# Minibinder design against bacterial NusB

The target was the bacterial transcription antitermination protein NusB.

Target sequence: MSNNRSKARAAALQGLYQWQLTGQDVDTIDVGFIFQGTRGIDQAYFQELLQGVPQQQQALDECLGPFLDRPINEVDPVECTILRIGAFELLFRSDIPYRVVLNEAIELAKRFGAEHGHRYVNGILDKVARKVRAIEFQAQASRRRLQTQR

Starting binder: MSEREFDKAKFFILAIDRIIDYLLDEVRKASGSGSKKSREWKKKLRRLYRVNDRFYREFLREFKQR

A model of the two together, with the target as the first chain:
């Protein structure tokens, strides 16, 4: 896992959190302060997340919705933003293993979310991954069973 | 204060301050009106102010003790 991409996800969380709460055009969000004091951010990936999540919001919310207990706009803004980043990666970045997506989302929730928010995030994204990454998820589960039974 | 607690406090202080500035600008643009949009922004500001005040007080307490 690239530390530069982990930093990009954290930076995107900050910009997207603002976008979600204000509803402003994402192009009007001042991103300069997001990078202050942080080196080695994958800026291309940061921009992909910052632009891509709002562009795909409907698809992301439709993907997450079946697994939520309430409308996504009533989910706590930090966890909601993390869920949307994770769903974006699961749907549109198939080159990123689902296990990496889940681990990165859990780490963001531990760093920035509410107490126990990472359990909520993990539960939702695990269900999304089982649906949209079914082949990859089944292959991982089979390897684990073979290793355990041996 | 742990590095994760410091990072979280910094995240919310910076993010909420910027959100408050943006929302205050939007309220000024709607100045004096009782519009539904203006009332919705005022509700968001009241909620964000309480969240920001809480994290700010927690941050200062932890920071001064460390």

All structures and binding outcomes here were computed by a prediction model, not measured.

## Round 1: R4H+F11I

With R4H+F11I, the binder was predicted to bind worse than the starting design. Both sites lay in its first helix, but neither design had a reliable placement on NusB, so contacts could not explain the drop. The start remained the current lead.

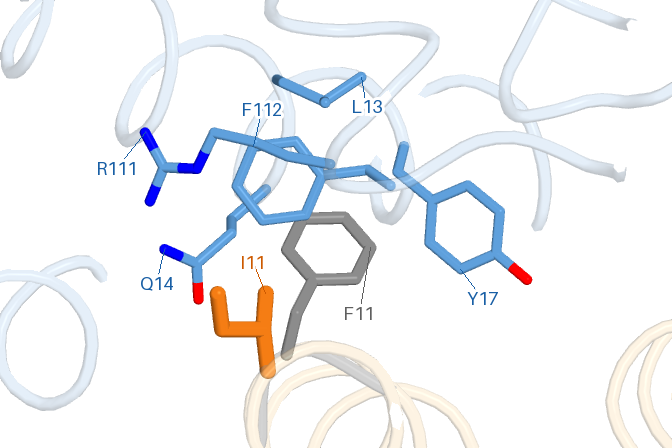
F11I near target Tyr17 and Phe112, with the old side chain gray, the new one orange and target residues blue. Here and below, any dashes link polar atoms that lie close in one sampled model; only those that persist from model to model count as bonds in the text.

## Round 2: L48A+V51I

L48A+V51I rendered the binder far more potent in the prediction, and it became the current lead. In the second helix, Ile51 now rested against target Leu21, while Ala48 made no consistent contact. Isoleucine's extra carbon plausibly suited that hydrophobic neighbor, though removing bulk at 48 could also have helped.

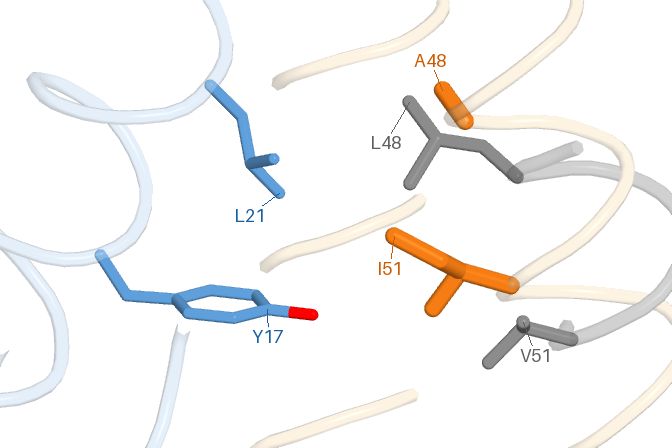
V51I and L48A with target Tyr17 and Leu21.

## Round 3: R4K+L23A

For R4K+L23A, the predicted binding verdict was strongly unfavorable, with no dependable pose. In the current lead, Arg4 formed a salt bridge with target Glu107, and Leu23 lay against target Thr22. Lysine kept the charge with less reach, while alanine removed most of a nonpolar side chain. Either could have mattered.

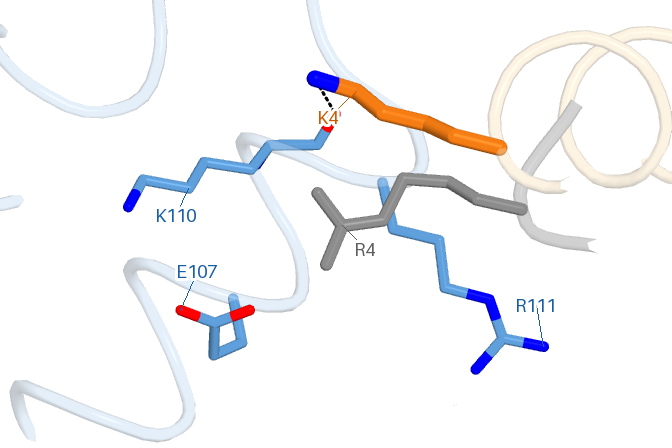
R4K with target Glu107, Lys110 and Arg111.

## Round 4: F11Y+I19L

Against the target, F11Y+I19L was predicted to perform far worse than the current lead, and its placement became uncertain. Phe11 had nestled among target Leu13, Gln14, Tyr17 and Phe112, and Ile19 against target Tyr17, Gln18, Leu21 and Thr22. Such enclosed sites may tolerate neither an added hydroxyl nor a shifted branch.

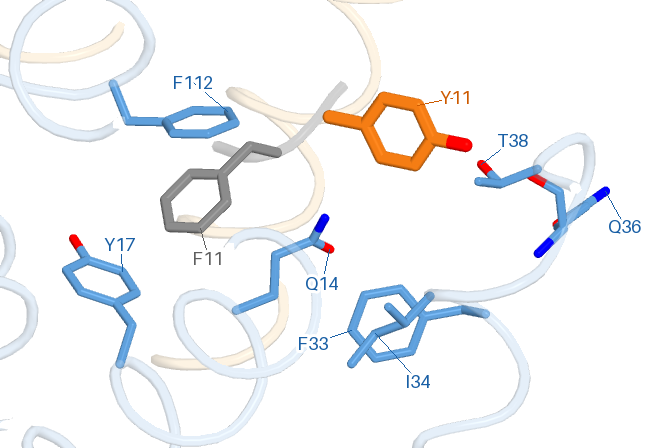
F11Y laid onto the earlier design's pose, near target Gln14, Tyr17 and Phe112.

## Round 5: F11L+R47L

For F11L+R47L, expected binding was far weaker than the current lead's, again without a trustworthy pose. Leucine kept position 11 hydrophobic but lacked the flat ring that had met target Tyr17 and Phe112. In the second helix, it replaced Arg47, whose long side chain had reached target Leu21.

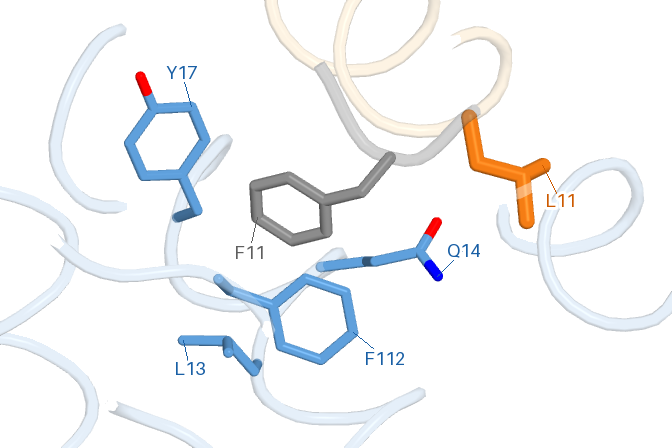
F11L laid onto the earlier design's pose, with target Leu13, Gln14, Tyr17 and Phe112.

## Round 6: K8E+Y22E

With K8E+Y22E, the binder was predicted to bind far worse and could not be placed reliably. Lys8 had leaned on target Phe112 and hydrogen-bonded to the backbone of target Gly113, while Tyr22 had covered target Thr22 and Gln24. Glutamate offered neither lysine's hydrogen-bond donor nor tyrosine's broad face.

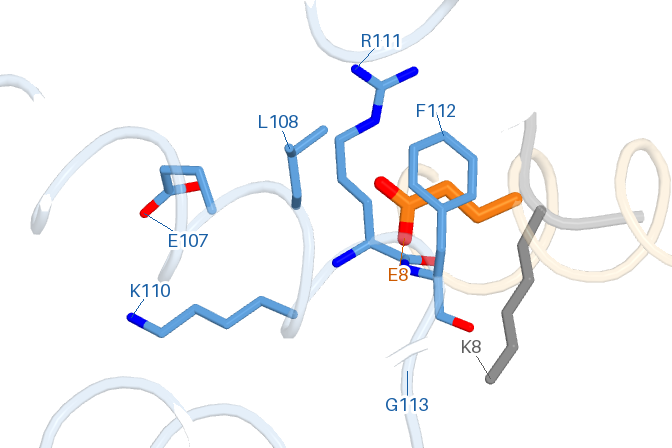
K8E laid onto the earlier design's pose, near target Phe112 and Gly113.

## Round 7: D7E+L14F

D7E+L14F rendered the binder more potent in the model, and both substitutions were carried forward. Glu7 kept aspartate's salt bridge to target Arg111 and, being one carbon longer, also reached target Phe112. Phe14 met target Phe33 as leucine had, now ring against ring. Either change could have supplied the gain.

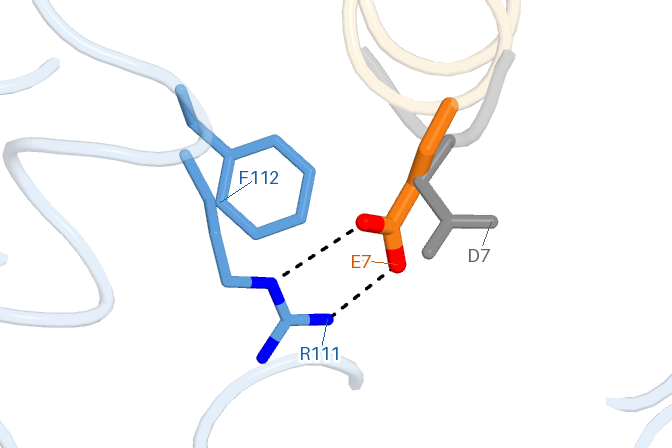
D7E with target Arg111 and Phe112.

## Round 8: E7D+L23R

For E7D+L23R, the computed verdict was strongly unfavorable. Asp7 retained the bridge to target Arg111 but no longer reached target Phe112. Arg23 stayed against target Thr22 and added a hydrogen bond to the backbone of target Leu21. However, binder Ile19 lost target Tyr17 and Gln18, suggesting that new hydrogen bonding did not make up for looser packing.

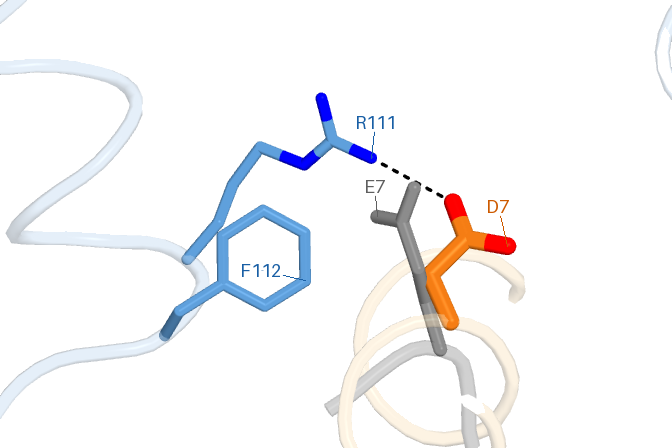
E7D with target Arg111 and Phe112.

## Round 9: R18Y+Y22H

R18Y+Y22H was predicted to perform far worse than the current lead, with no settled pose. Arg18 had lain against target Phe33, and a rigid tyrosine may have fitted less well than that flexible cation. Histidine offered target Thr22 and Gln24 a smaller, more polar ring than Tyr22.

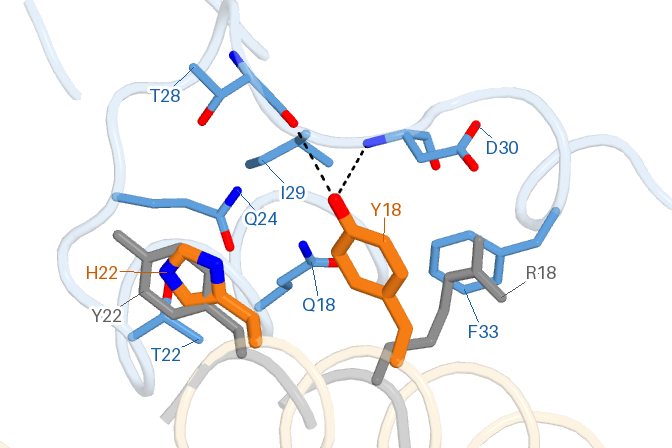
R18Y and Y22H near target Gln18, Thr22, Gln24 and Phe33.

## Round 10: K44I+R54Y

For K44I+R54Y, expected binding was far weaker than the current lead's. Both substitutions removed polar links from the second helix. Lys44 had hydrogen-bonded to the backbone of target Thr22, whereas isoleucine, which has no side-chain donor, only grazed target Leu21. Tyr54 gave up arginine's salt bridge to target Asp76 and found no lasting partner.

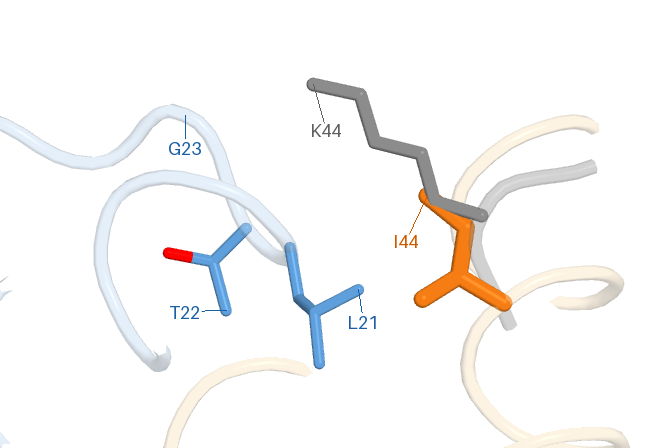
K44I with target Leu21, Thr22 and Gly23.

## Round 11: A15F+R47F

With A15F+R47F, the binder was predicted to bind far worse, and its position became unclear. Ala15 had sat directly against target Tyr17, probably leaving little room for a ring. Phenylalanine also replaced the flexible Arg47 beside target Leu21, so crowding at either site was possible.

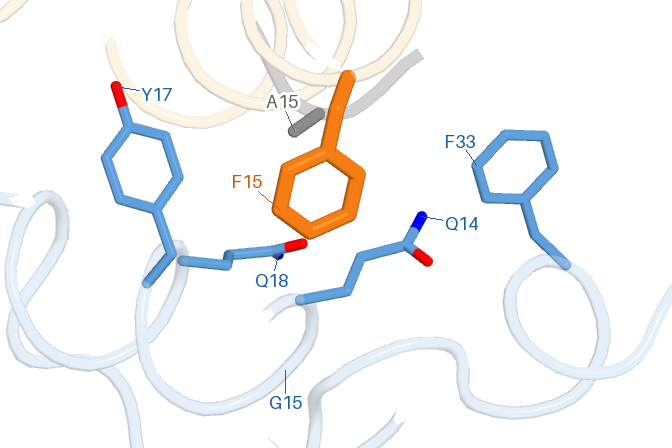
A15F near target Gln14, Tyr17 and Gln18.

## Round 12: R18E+R47I

R18E+R47I rendered the binder far less potent in the prediction and left no reliable pose. Position 18, previously against target Phe33, became negative near the acidic target Asp30. Isoleucine shortened the side chain that had reached target Leu21. No hydrophobic replacement for Arg47 had helped, although each came with another substitution.

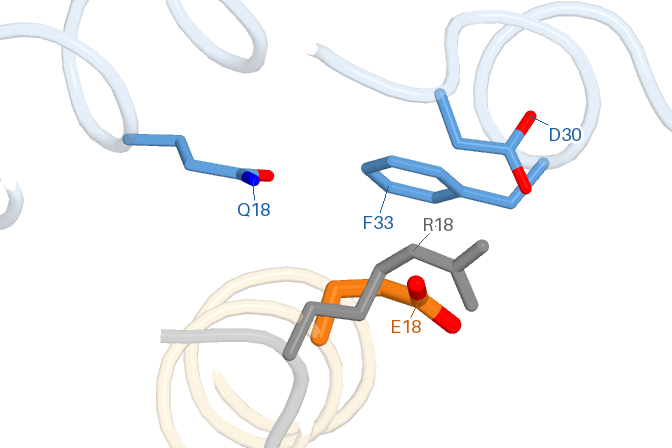
R18E with target Gln18, Asp30 and Phe33.

## Round 13: E7F+I19S

For E7F+I19S, the predicted verdict was strongly unfavorable. Phe7 still touched target Phe112 but could not form the salt bridge to target Arg111. The small, polar Ser19 kept only target Leu21, losing Tyr17, Gln18 and Thr22. Binder Phe12 and Ile16 moved against target Tyr17, apparently without compensating.

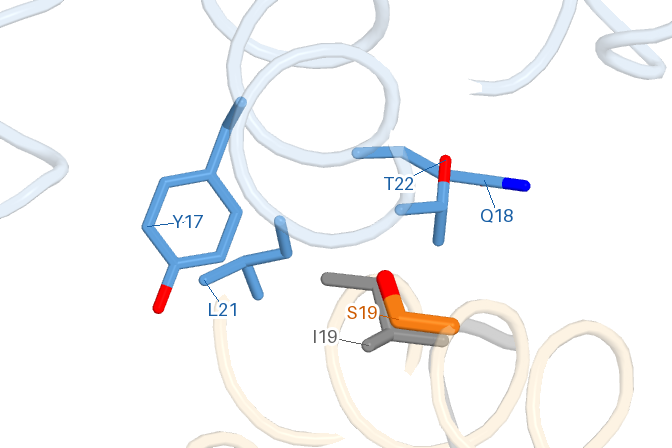
I19S with target Tyr17, Gln18, Leu21 and Thr22.

## Round 14: K10Q+K64A

K10Q+K64A was predicted to perform far better and became the current lead. Neither site, one in each helix, touched NusB consistently before or after, so direct contacts did not explain the gain. Removing the positive charges may have acted indirectly.

Elsewhere, binder Phe11 gained a backbone hydrogen bond with target Gln14, Phe12 met target Tyr17, and Phe14 reached target Asp30. Binder Arg4 lost its bridge to target Glu107, and Arg18 left target Phe33.

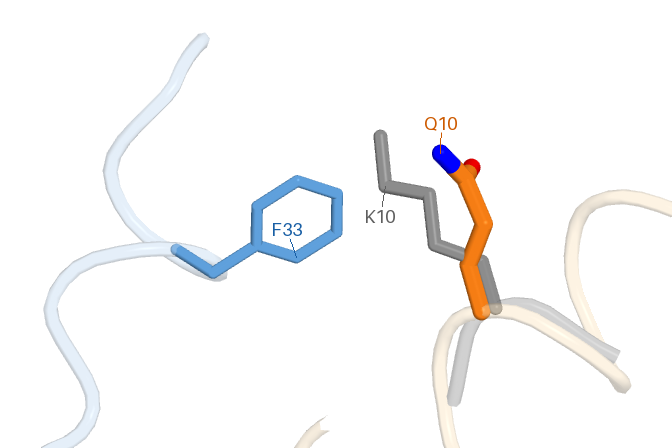
K10Q with target Phe33.

## Round 15: F14H+K44L

For F14H+K44L, expected binding was far weaker than the current lead's. Phe14 had rested on target Asp30 and Val31, but the more polar histidine merely brushed target Gln14. Leu44, like isoleucine earlier, lost the backbone hydrogen bond to target Thr22. As then, binder Leu23 and Arg47 lost their contacts too, hinting that Lys44 secured this end of the interface.

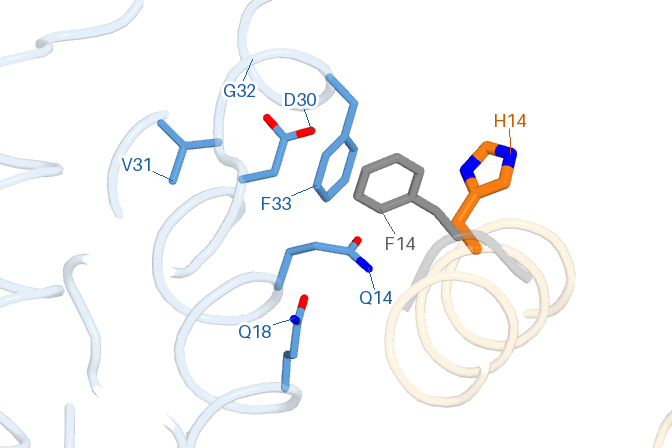
F14H near target Gln14, Asp30 and Val31.

## Round 16: F11Q+I16F

With F11Q+I16F, the binder was predicted to bind far worse and had no convincing placement. Polar glutamine replaced the ring lying among target Leu13, Gln14, Tyr17 and Phe112, probably a poor match for that largely nonpolar patch. Ile16 had made no consistent target contact, but added bulk there could have disturbed the binder itself.

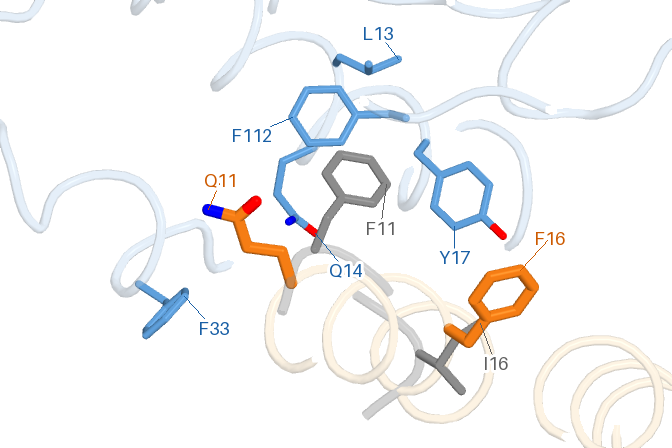
F11Q and I16F laid onto the earlier design's pose, near target Tyr17, Phe33 and Phe112.

## Round 17: E7I+R54Y

E7I+R54Y rendered the binder far less potent in the model, and the pose became uncertain. Isoleucine could not replace the salt bridge from Glu7 to target Arg111. Arg54 by now only skimmed target Asp76, making position 7 the likelier cause, although R54Y had also featured in an earlier decline.

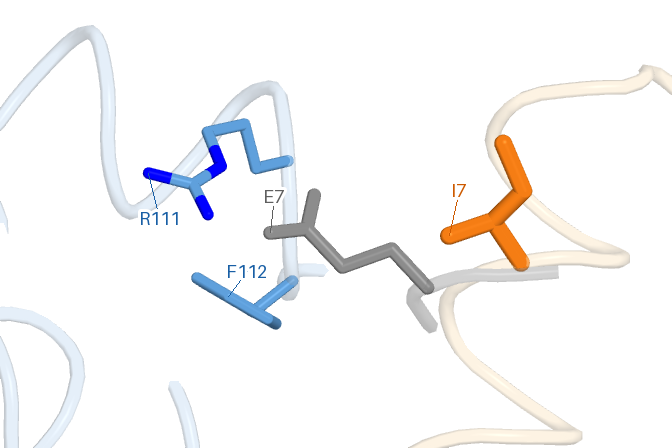
E7I with target Arg111 and Phe112.

## Round 18: R18N+K37L

For R18N+K37L, the computed verdict was strongly unfavorable. Arg18 had lain along target Gln18, whereas the shorter asparagine made only glancing contact with target Gln18 and Phe33. Position 37, in the second helix, had no regular target partner either way. Binder Phe11 lost its backbone hydrogen bond and Phe12 left target Tyr17, suggesting a wider loosening.

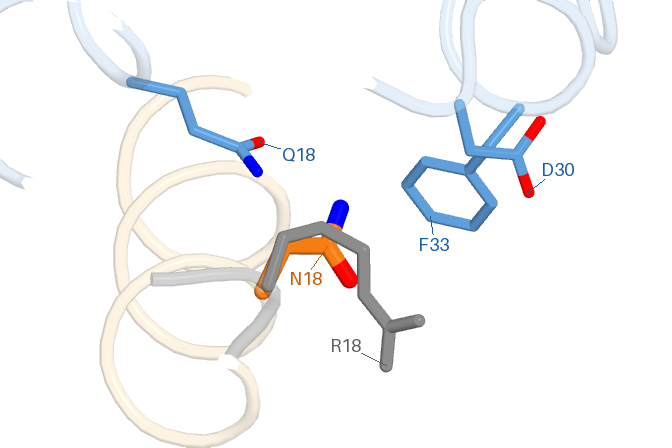
R18N with target Gln18, Asp30 and Phe33.

## The best design and what NusB wants

The best design came from round 14 and carried D7E+K10Q+L14F+L48A+V51I+K64A. It had a confidently modelled interface and was predicted to bind far better than the start.

Final binder: MSEREFEKAQFFIFAIDRIIDYLLDEVRKASGSGSKKSREWKKKLRRAYRINDRFYREFLREFAQR

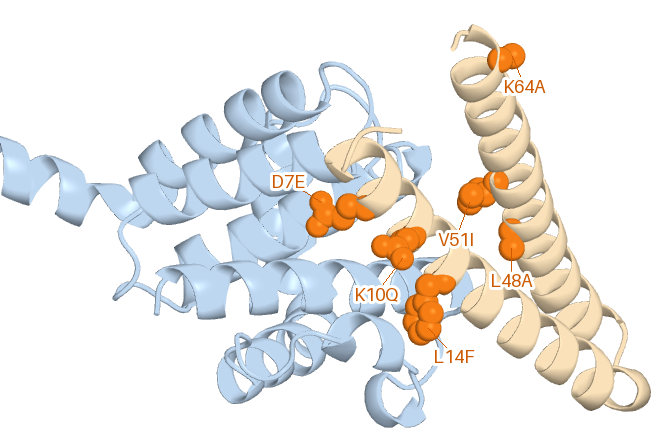
The final complex, with the target pale blue, the binder pale orange and side chains that differ from the start as orange spheres.

Because substitutions came in pairs, individual preferences remain inferences. The predictions favored a first helix with a closely fitted nonpolar face: Phe11 between target Tyr17 and Phe112, Phe12 and a small Ala15 against target Tyr17, and Phe14 on target Asp30 and Val31. Further along, binder Ile19, Tyr22 and Leu23 gathered around target Thr22, while the second helix's Arg47 and Ile51 covered target Leu21.

Around that core, the predictions favored long charged side chains: Glu7 for target Arg111, Arg18 along target Gln18, and Lys8 and Lys44 as donors to the target backbone at Gly113 and Thr22. They disfavored variants that replaced Phe11, reshaped Ile19, enlarged Ala15, reversed charges or traded these polar links for hydrophobic groups. Neutral residues at 10 and 64, which made no steady contact with NusB, were favored as a pair.